Interviewer: The target is a GRAM domain-containing protein from unclassified Candidatus Peregrinibacteria: MATKFELQQDENLLREEMVSYIKSKLHVQFGQMYLTTKRLVWSKNPNIFFGLIGMLFQALRGGVVFDIPLNDIASYENAQYGLNKKVLGIKLRDGTDLKFALSSKYEEWEQAFKSAGK

The starting design is a 79-residue minibinder: DLVLTEETIVAMLQEALEKGSDDQLRFVLDNIGLVVQGKEAYRLIDEAFERLKNMPPSERRAYAREFARRMREILRRQQ

Predicted starting complex, target first:
């Protein structure tokens, strides 16, 4: 079930970046993260991998995997995963913990979250 | 999921080098480091970033194949 990311009415994109979802130690998925004025969205299979590898990943169910209203985010932090210190940790209000490996510095995402009222 | 075979590692590195940016190359290497962990792996990843972007294009495939073999050996030792 693949869903394409599209902005809603009265929704503005605040930040977009290549971000990997860290499912577990051996299971990391490439993707694109979008922060908007309403939600945090992570979509599998970014456009920059369109080629043989990208075609294989899309055949494995590319599309939106996480679509999280900002109000469902309890907290966010600069996490660490192994020796990687550019990790965004998201704790949802239901107790779910998510980790994402960033392309940029955590501080840039911190500022983006603040601009979204978090 | 990211599948780390010699073929997938070489393909990802070559695509980043041919069609991507230094940021994409770094991102691919850093993601390999999420799976293949430890100081040795990170040292090789940092070296690969500097070597691949600065070497002649004709040498990149052979380097990438050797890098992939070394990464897979480190990963095997961790399992």
């Amino acid at each position: 079930m693949a869903t394409k990311f599209e902005l809603q009415q009265d929704e503005n994109l605040l930040r977009e970046e290549m971000v990997s979802y860290i499912k577990s130690k051996l299971h990391v998925q490439f993707g694109q993260m979008y922060l908007t004025t309403k939600r945090l969205v992570w979509s599998k299979n970014p456009n920059i991998f369109f080629g043989l590898i990208g075609m294989l990943f899309q055949a494995l169910r590319g599309g939106v995997v996480f679509d999280i209203p900002l109000n469902d985010i309890a907290s966010y932090e600069n996490a660490q995963y192994g020796l990687n210190k550019k990790v965004l940790g998201i704790k949802l209000r239901d107790g779910t913990d998510l980790k994402f490996a960033l392309s940029s510095k955590y501080e840039e995402w911190e500022q983006a979250f603040k601009s979204a009222g978090k | 999921d990211l599948v780390l075979t010699e073929e997938t590692i070489v393909a990802m590195l070559q695509e980043a080098l041919e069609k991507g940016s230094d940021d994409q190359l770094r991102f691919v290497l850093d993601n390999i480091g999420l799976v293949v962990q430890g100081k040795e792996a990170y040292r090789l990843i940092d070296e690969a970033f500097e070597r691949l972007k600065n070497m002649p294009p004709s040498e990149r495939r052979a380097y990438a194949r050797e890098f992939a073999r070394r990464m897979r050996e480190i990963l095997r030792r961790q399992q």

Where do they meet?

Designer: Mainly on the target's strands, around Met18, Ser20, Val28 and Phe30, with flanking loops carrying Phe49 and Leu83. The binder presents its second helix, its N-terminus and parts of neighboring helices. All structures and outcomes here are computed, with no experimental confirmation.

Interviewer: What happens with binder Asp1 to Thr and Leu34 to Trp?

Designer: Predicted binding is weaker. Asp1 originally hydrogen-bonds to target His27 and Gln29, while Leu34 nestles among target Ile22, Val28, Asn84 and Ala101. Tryptophan may be too bulky there, but the variant has no reliable placement, and either mutation could be responsible.

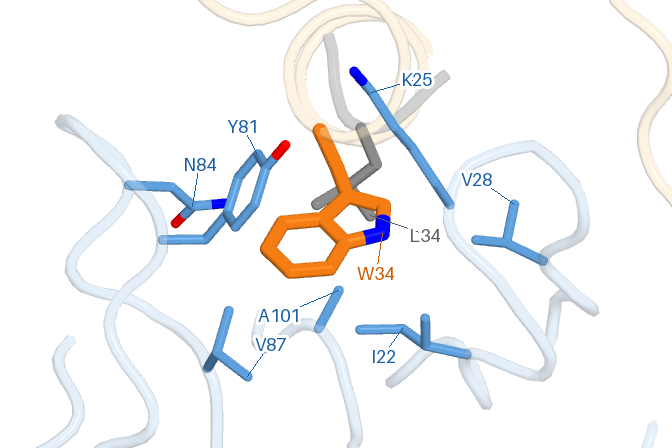
Leu34 to Trp near target Ile22, Val28 and Ala101, with the old side chain gray, the new one orange and target residues blue. Dashes in these pictures mark polar contacts in a single prediction; the discussion ignores those that don't recur across predictions.

Interviewer: And binder Glu15 to Gly with Lys39 to Arg?

Designer: The prediction is essentially unchanged. Glycine gives up most of the first helix's Glu15 contact with target Phe49, and either basic side chain at 39 only grazes target Leu83. Binder Asp1 also loses its hydrogen bond to target His27.

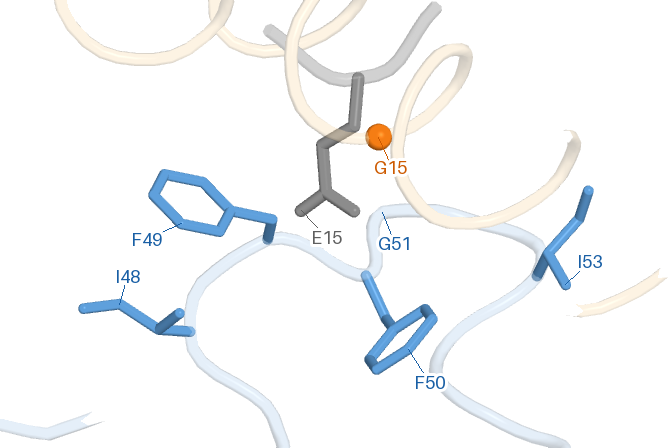
Glu15 to Gly beside target Phe49 and Phe50.

Interviewer: What if binder Glu15 to Gly comes with Asn31 to Thr?

Designer: That comes out ahead in the prediction and becomes the running best. Like asparagine, threonine in the second helix hydrogen-bonds to target Ser20 and rests against target Phe30. Its methyl group may suit that aromatic neighbor. Since Gly15 also appears in the neutral variant, Thr31 is the likelier contributor, though it is not isolated.

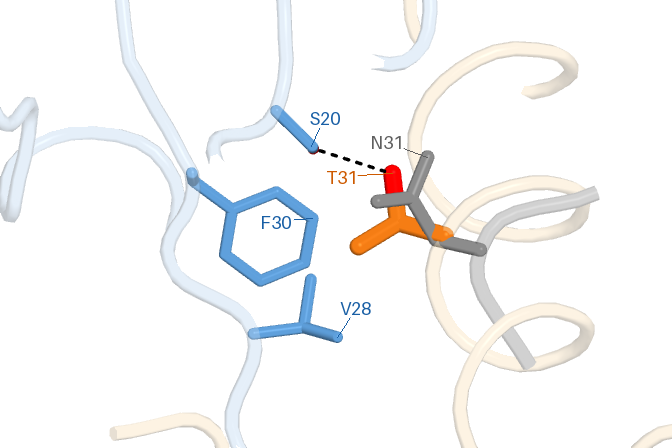
Asn31 to Thr near target Ser20, Val28 and Phe30.

Interviewer: How about binder Phe27 to Leu and Val28 to Ala?

Designer: Predicted binding is much weaker, with no dependable docking. Phe27 spans target Met18, Val19, Ser20 and Phe30, and binder Val28 also meets that phenylalanine. Shrinking both plausibly leaves this surface poorly covered.

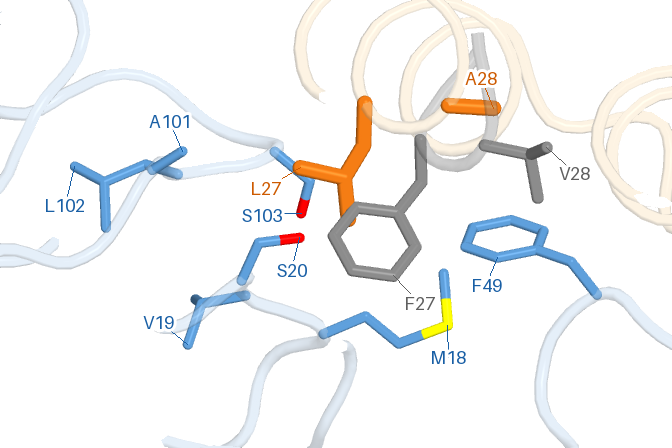
Phe27 to Leu and Val28 to Ala, with target Met18, Val19, Ser20 and Phe49.

Interviewer: What about binder Asp1 to Tyr, Leu2 to Tyr and Val35 to Trp?

Designer: They come out far behind in the prediction. Asp1's hydrogen bond to target His27 disappears, as do Leu2's backbone bond to target Val28 and its contact with target Phe30. Trp35 keeps valine's contact with target Val28 and reaches Phe30, but that apparently cannot compensate for a loosened N-terminus.

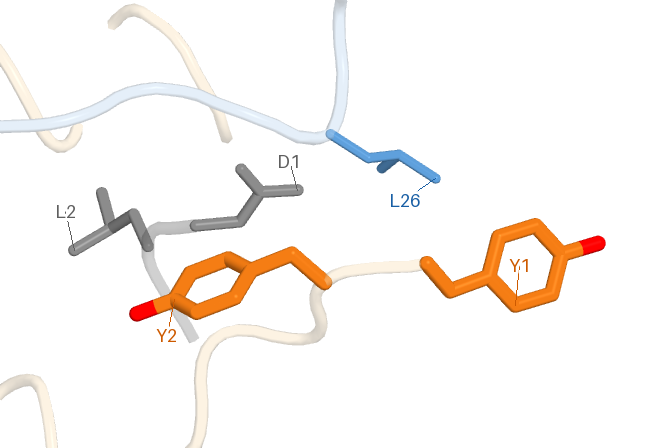
Asp1 to Tyr and Leu2 to Tyr near target Leu26, with the old binder laid onto the new pose.

Interviewer: And binder Gln24 to Leu with Tyr42 to Val?

Designer: The pair is computed to be favorable and joins the running best. Leu24 touches target Met18 and Ile48 more lightly than glutamine does, while Val42 keeps tyrosine's contact with target Leu83. Binder Leu2 gains contact with target Val28, and binder Leu34 with target Tyr81, although binder Asp1 loses its bond to target His27. Compact nonpolar side chains may let the binder settle better.

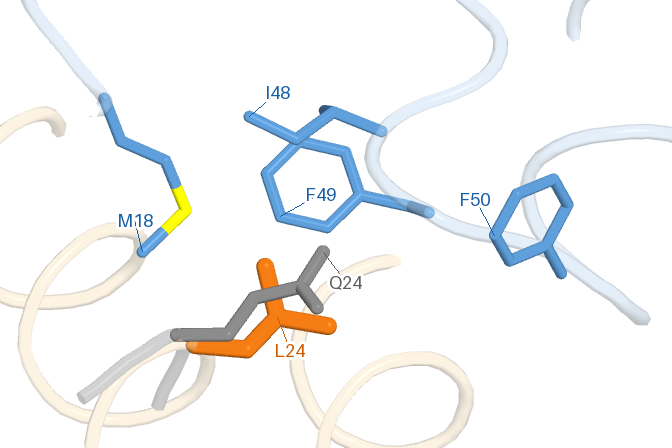
Gln24 to Leu near target Met18 and Ile48.

Interviewer: What follows from binder Asp1 to Glu and Gln37 to Gly?

Designer: Predicted binding is far weaker. Asp1 lies against target His27 and hydrogen-bonds to target Gln29, while Gln37, in a loop, skims target Tyr81 and Gly82. A longer acid could misalign that bond, or glycine could loosen the loop, but the variant's placement is too uncertain to tell.

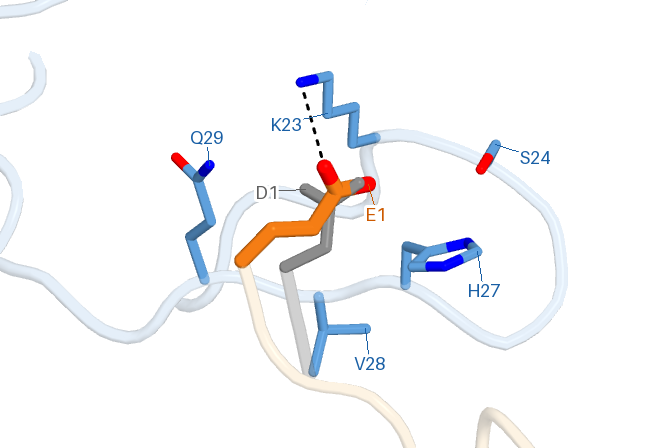
Asp1 to Glu beside target His27 and Gln29.

Interviewer: And binder Lys39 to Arg with Glu66 to Arg?

Designer: They come out about level in the prediction. Position 39 still just brushes target Leu83, and position 66, in the fourth helix, has no consistent target contact, which may explain why reversing its charge matters little.

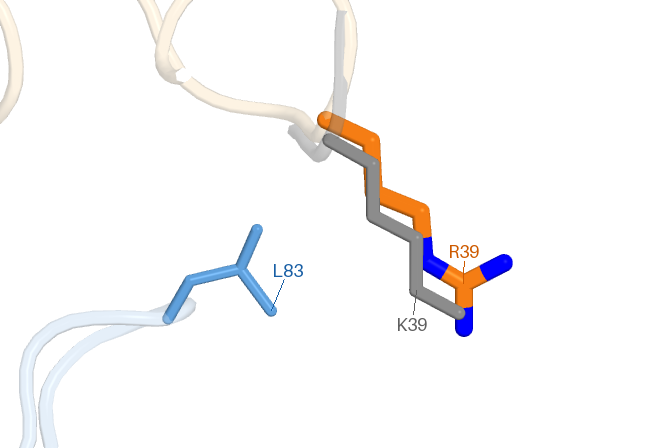
Lys39 to Arg near target Leu83.

Interviewer: How do binder Lys19 to Arg and Gln37 to Lys fare?

Designer: They are computed to be strongly unfavorable. Arg19 trades lysine's contact with target Phe50 for contact with target Ile48 and hydrogen bonds to the target backbone at Asn47 and Ile48. Lys37 bonds to the backbone of target Lys25 and leans on target Tyr81. Meanwhile binder Phe27 loses target Ile48, so the new bonds may come at the expense of nonpolar fit.

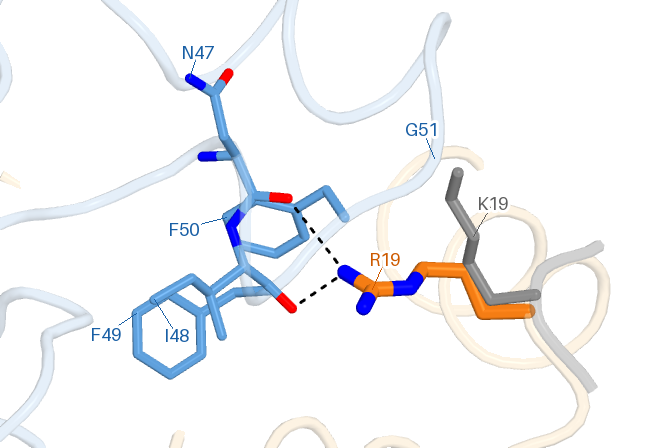
Lys19 to Arg beside target Asn47, Ile48 and Phe50.

Interviewer: What of binder Ser21 to Gly, Glu73 to Ala and Leu75 to Trp?

Designer: This variant comes out behind in the prediction. Positions 21 and 73 stay off the interface, either residue at 75 only skims target Leu26, and binder Val28 gains contact with target Phe30. The contacts do not explain the loss.

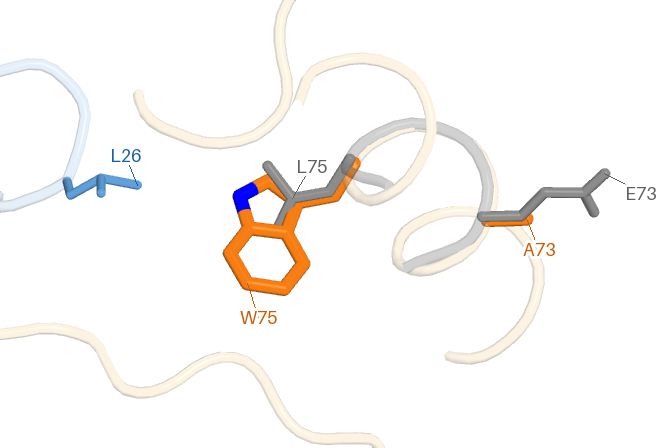
Leu75 to Trp and Glu73 to Ala, with target Leu26.

Interviewer: And binder Glu18 to Asp, Phe27 to Leu and Arg72 to Val?

Designer: Predicted binding is much weaker, and no convincing complex emerges. Glu18 only grazes target Phe50 and Gly51, and Arg72 has no lasting target contact. Suspicion falls on Leu27, shared with an earlier large loss, which probably cannot cover the aromatic ring's footprint.

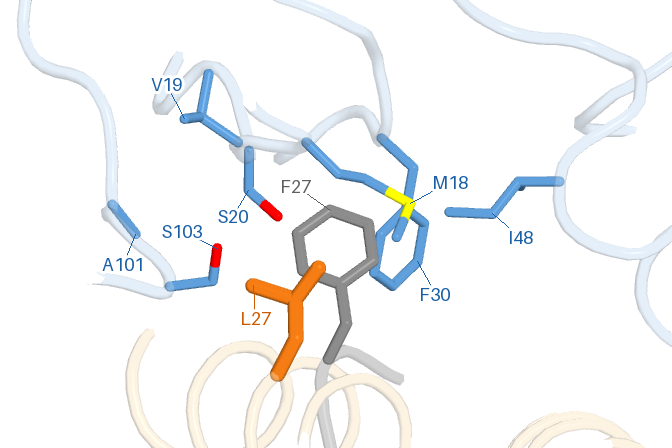
Phe27 to Leu among target Met18, Val19, Ser20, Phe30 and Ile48.

Interviewer: What about binder Val28 to Tyr, Gln37 to Glu and Leu75 to Ser?

Designer: The combination is computed to be highly unfavorable. The original residues lightly touch target Phe30, the Tyr81 loop and Leu26, respectively. Tyrosine might crowd the interface, or serine might destabilize the fourth helix, but without a credible pose the cause stays open.

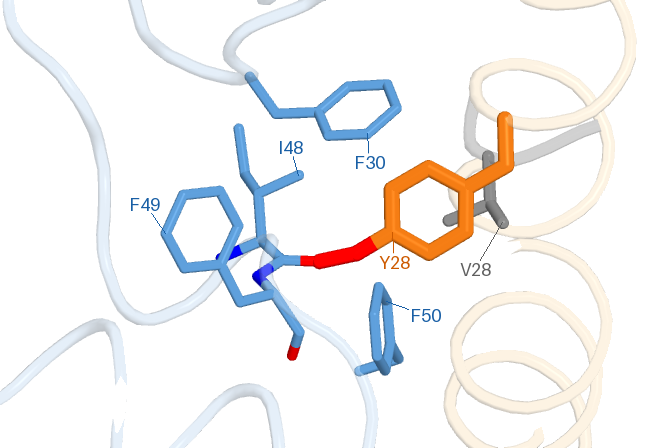
Val28 to Tyr near target Phe30, Ile48 and Phe49.

Interviewer: And binder Leu2 to His with Asp23 to Gln?

Designer: That falls far behind in the prediction. His2 loses leucine's backbone bond to target Val28 and its close contact with target Val28 and Phe30, and binder Asp1 lets go of target Gln29. Position 23 still just grazes target Met18. This suggests that leucine's nonpolar fit holds the N-terminus against the target's strand.

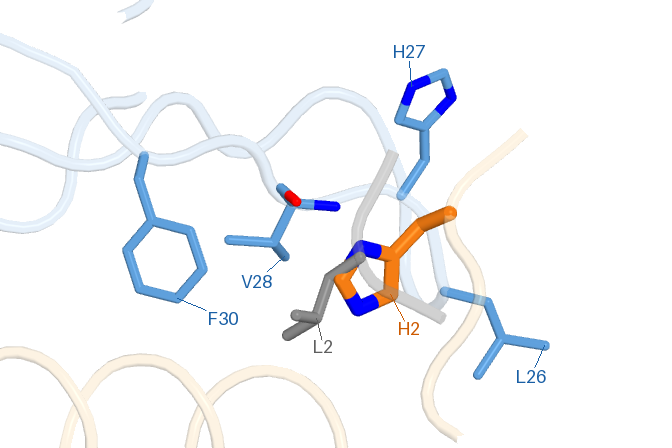
Leu2 to His beside target His27, Val28 and Phe30.

Interviewer: What do binder Ala11 to Arg, Phe27 to Tyr and Val28 to Met do?

Designer: They make predicted binding far weaker. Position 11 moves from target Ile53 to Phe49, and Met28 reaches target Phe30 and Leu52. Tyr27 hydrogen-bonds to target Ser20 but loses target Val19 and Ile48. The binder shifts, its Thr31 losing the bond to target Ser20 and its Leu2 and Val35 losing close contact with target Val28. The larger side chains may be displacing it.

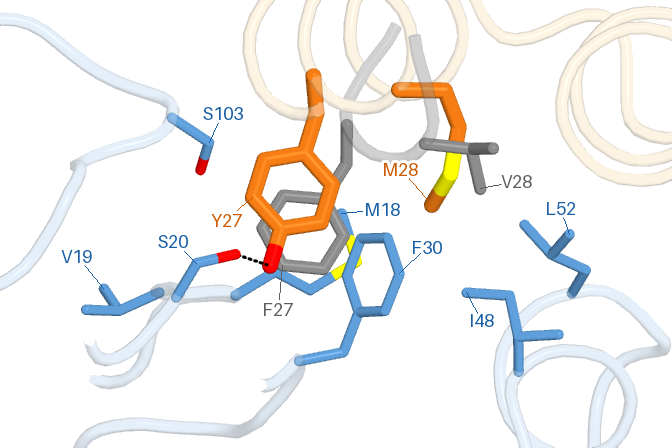
Phe27 to Tyr and Val28 to Met near target Ser20, Phe30 and Leu52.

Interviewer: And binder Phe27 to Trp with Val42 to Ile?

Designer: The pair is computed to be very unfavorable. Trp27 keeps phenylalanine's partners, adds target Ser103 and hydrogen-bonds to target Ser20, while Ile42 still meets target Leu83. The contacts do not account for this, though the bigger ring may fit with strain.

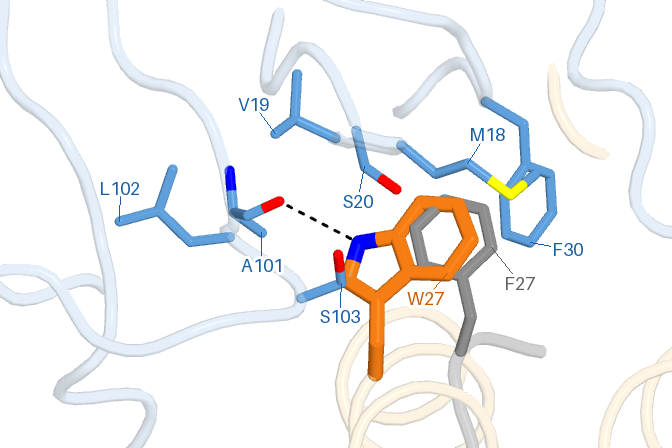
Phe27 to Trp among target Met18, Ser20, Phe30 and Ser103.

Interviewer: How about binder Ile9 to Val, Gln14 to Val and Val28 to Ile?

Designer: Predicted binding is stronger, and all three are carried forward. Positions 9 and 14 make no consistent target contact, and Ile28, like valine, only brushes target Phe30. The contacts leave the gain unexplained, although the helices might sit together better.

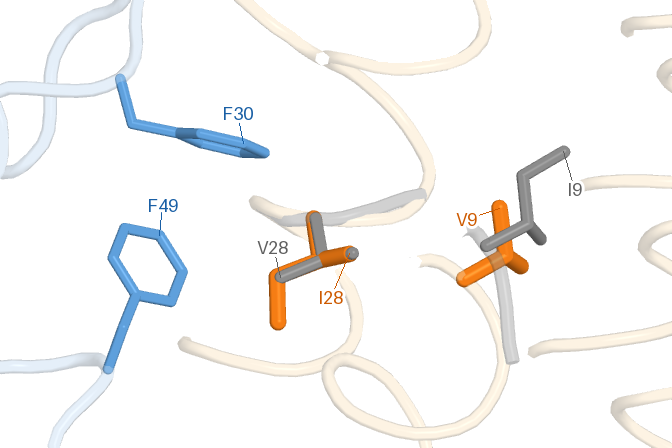
Val28 to Ile and Ile9 to Val, with target Phe30 and Phe49.

Interviewer: Which design is best overall?

Designer: That variant, which comes out far ahead of the start in the prediction and has a confidently modelled interface. It carries Val9, Val14, Gly15, Leu24, Ile28, Thr31 and Val42: DLVLTEETVVAMLVGALEKGSDDLLRFILDTIGLVVQGKEAVRLIDEAFERLKNMPPSERRAYAREFARRMREILRRQQ

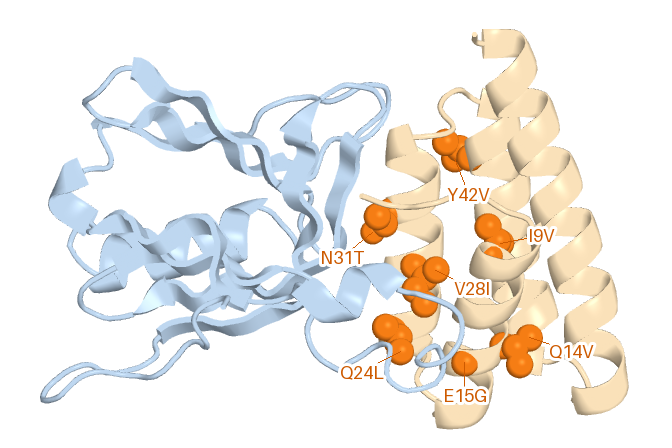
The final complex, target pale blue and binder pale orange, with side chains that differ from the start as orange spheres.

Interviewer: So what does this target want from a binder?

Designer: The predictions favor well-fitted nonpolar side chains with a few polar anchors. In the binder, that means Phe27 over the target's Met18, Val19, Ser20, Phe30 and Ile48, and a small hydrogen-bonding residue such as Thr31 at target Ser20. Binder Asp1 bonds to target His27 and Gln29, while binder Leu2 pairs with the backbone of target Val28.

Aliphatic residues complete the interface: binder Met12 at target Phe30, Leu24 at target Ile48, Leu34 between target Ile22 and Tyr81, Val35 at target Val28, and Val42 at target Leu83.

The predictions argue against replacing binder Asp1, Leu2, Phe27 or Gln37, or straying from valine or isoleucine at binder position 28, though those mutations always come with others. Extra bulk or new hydrogen bonds alone do not ensure stronger predicted binding.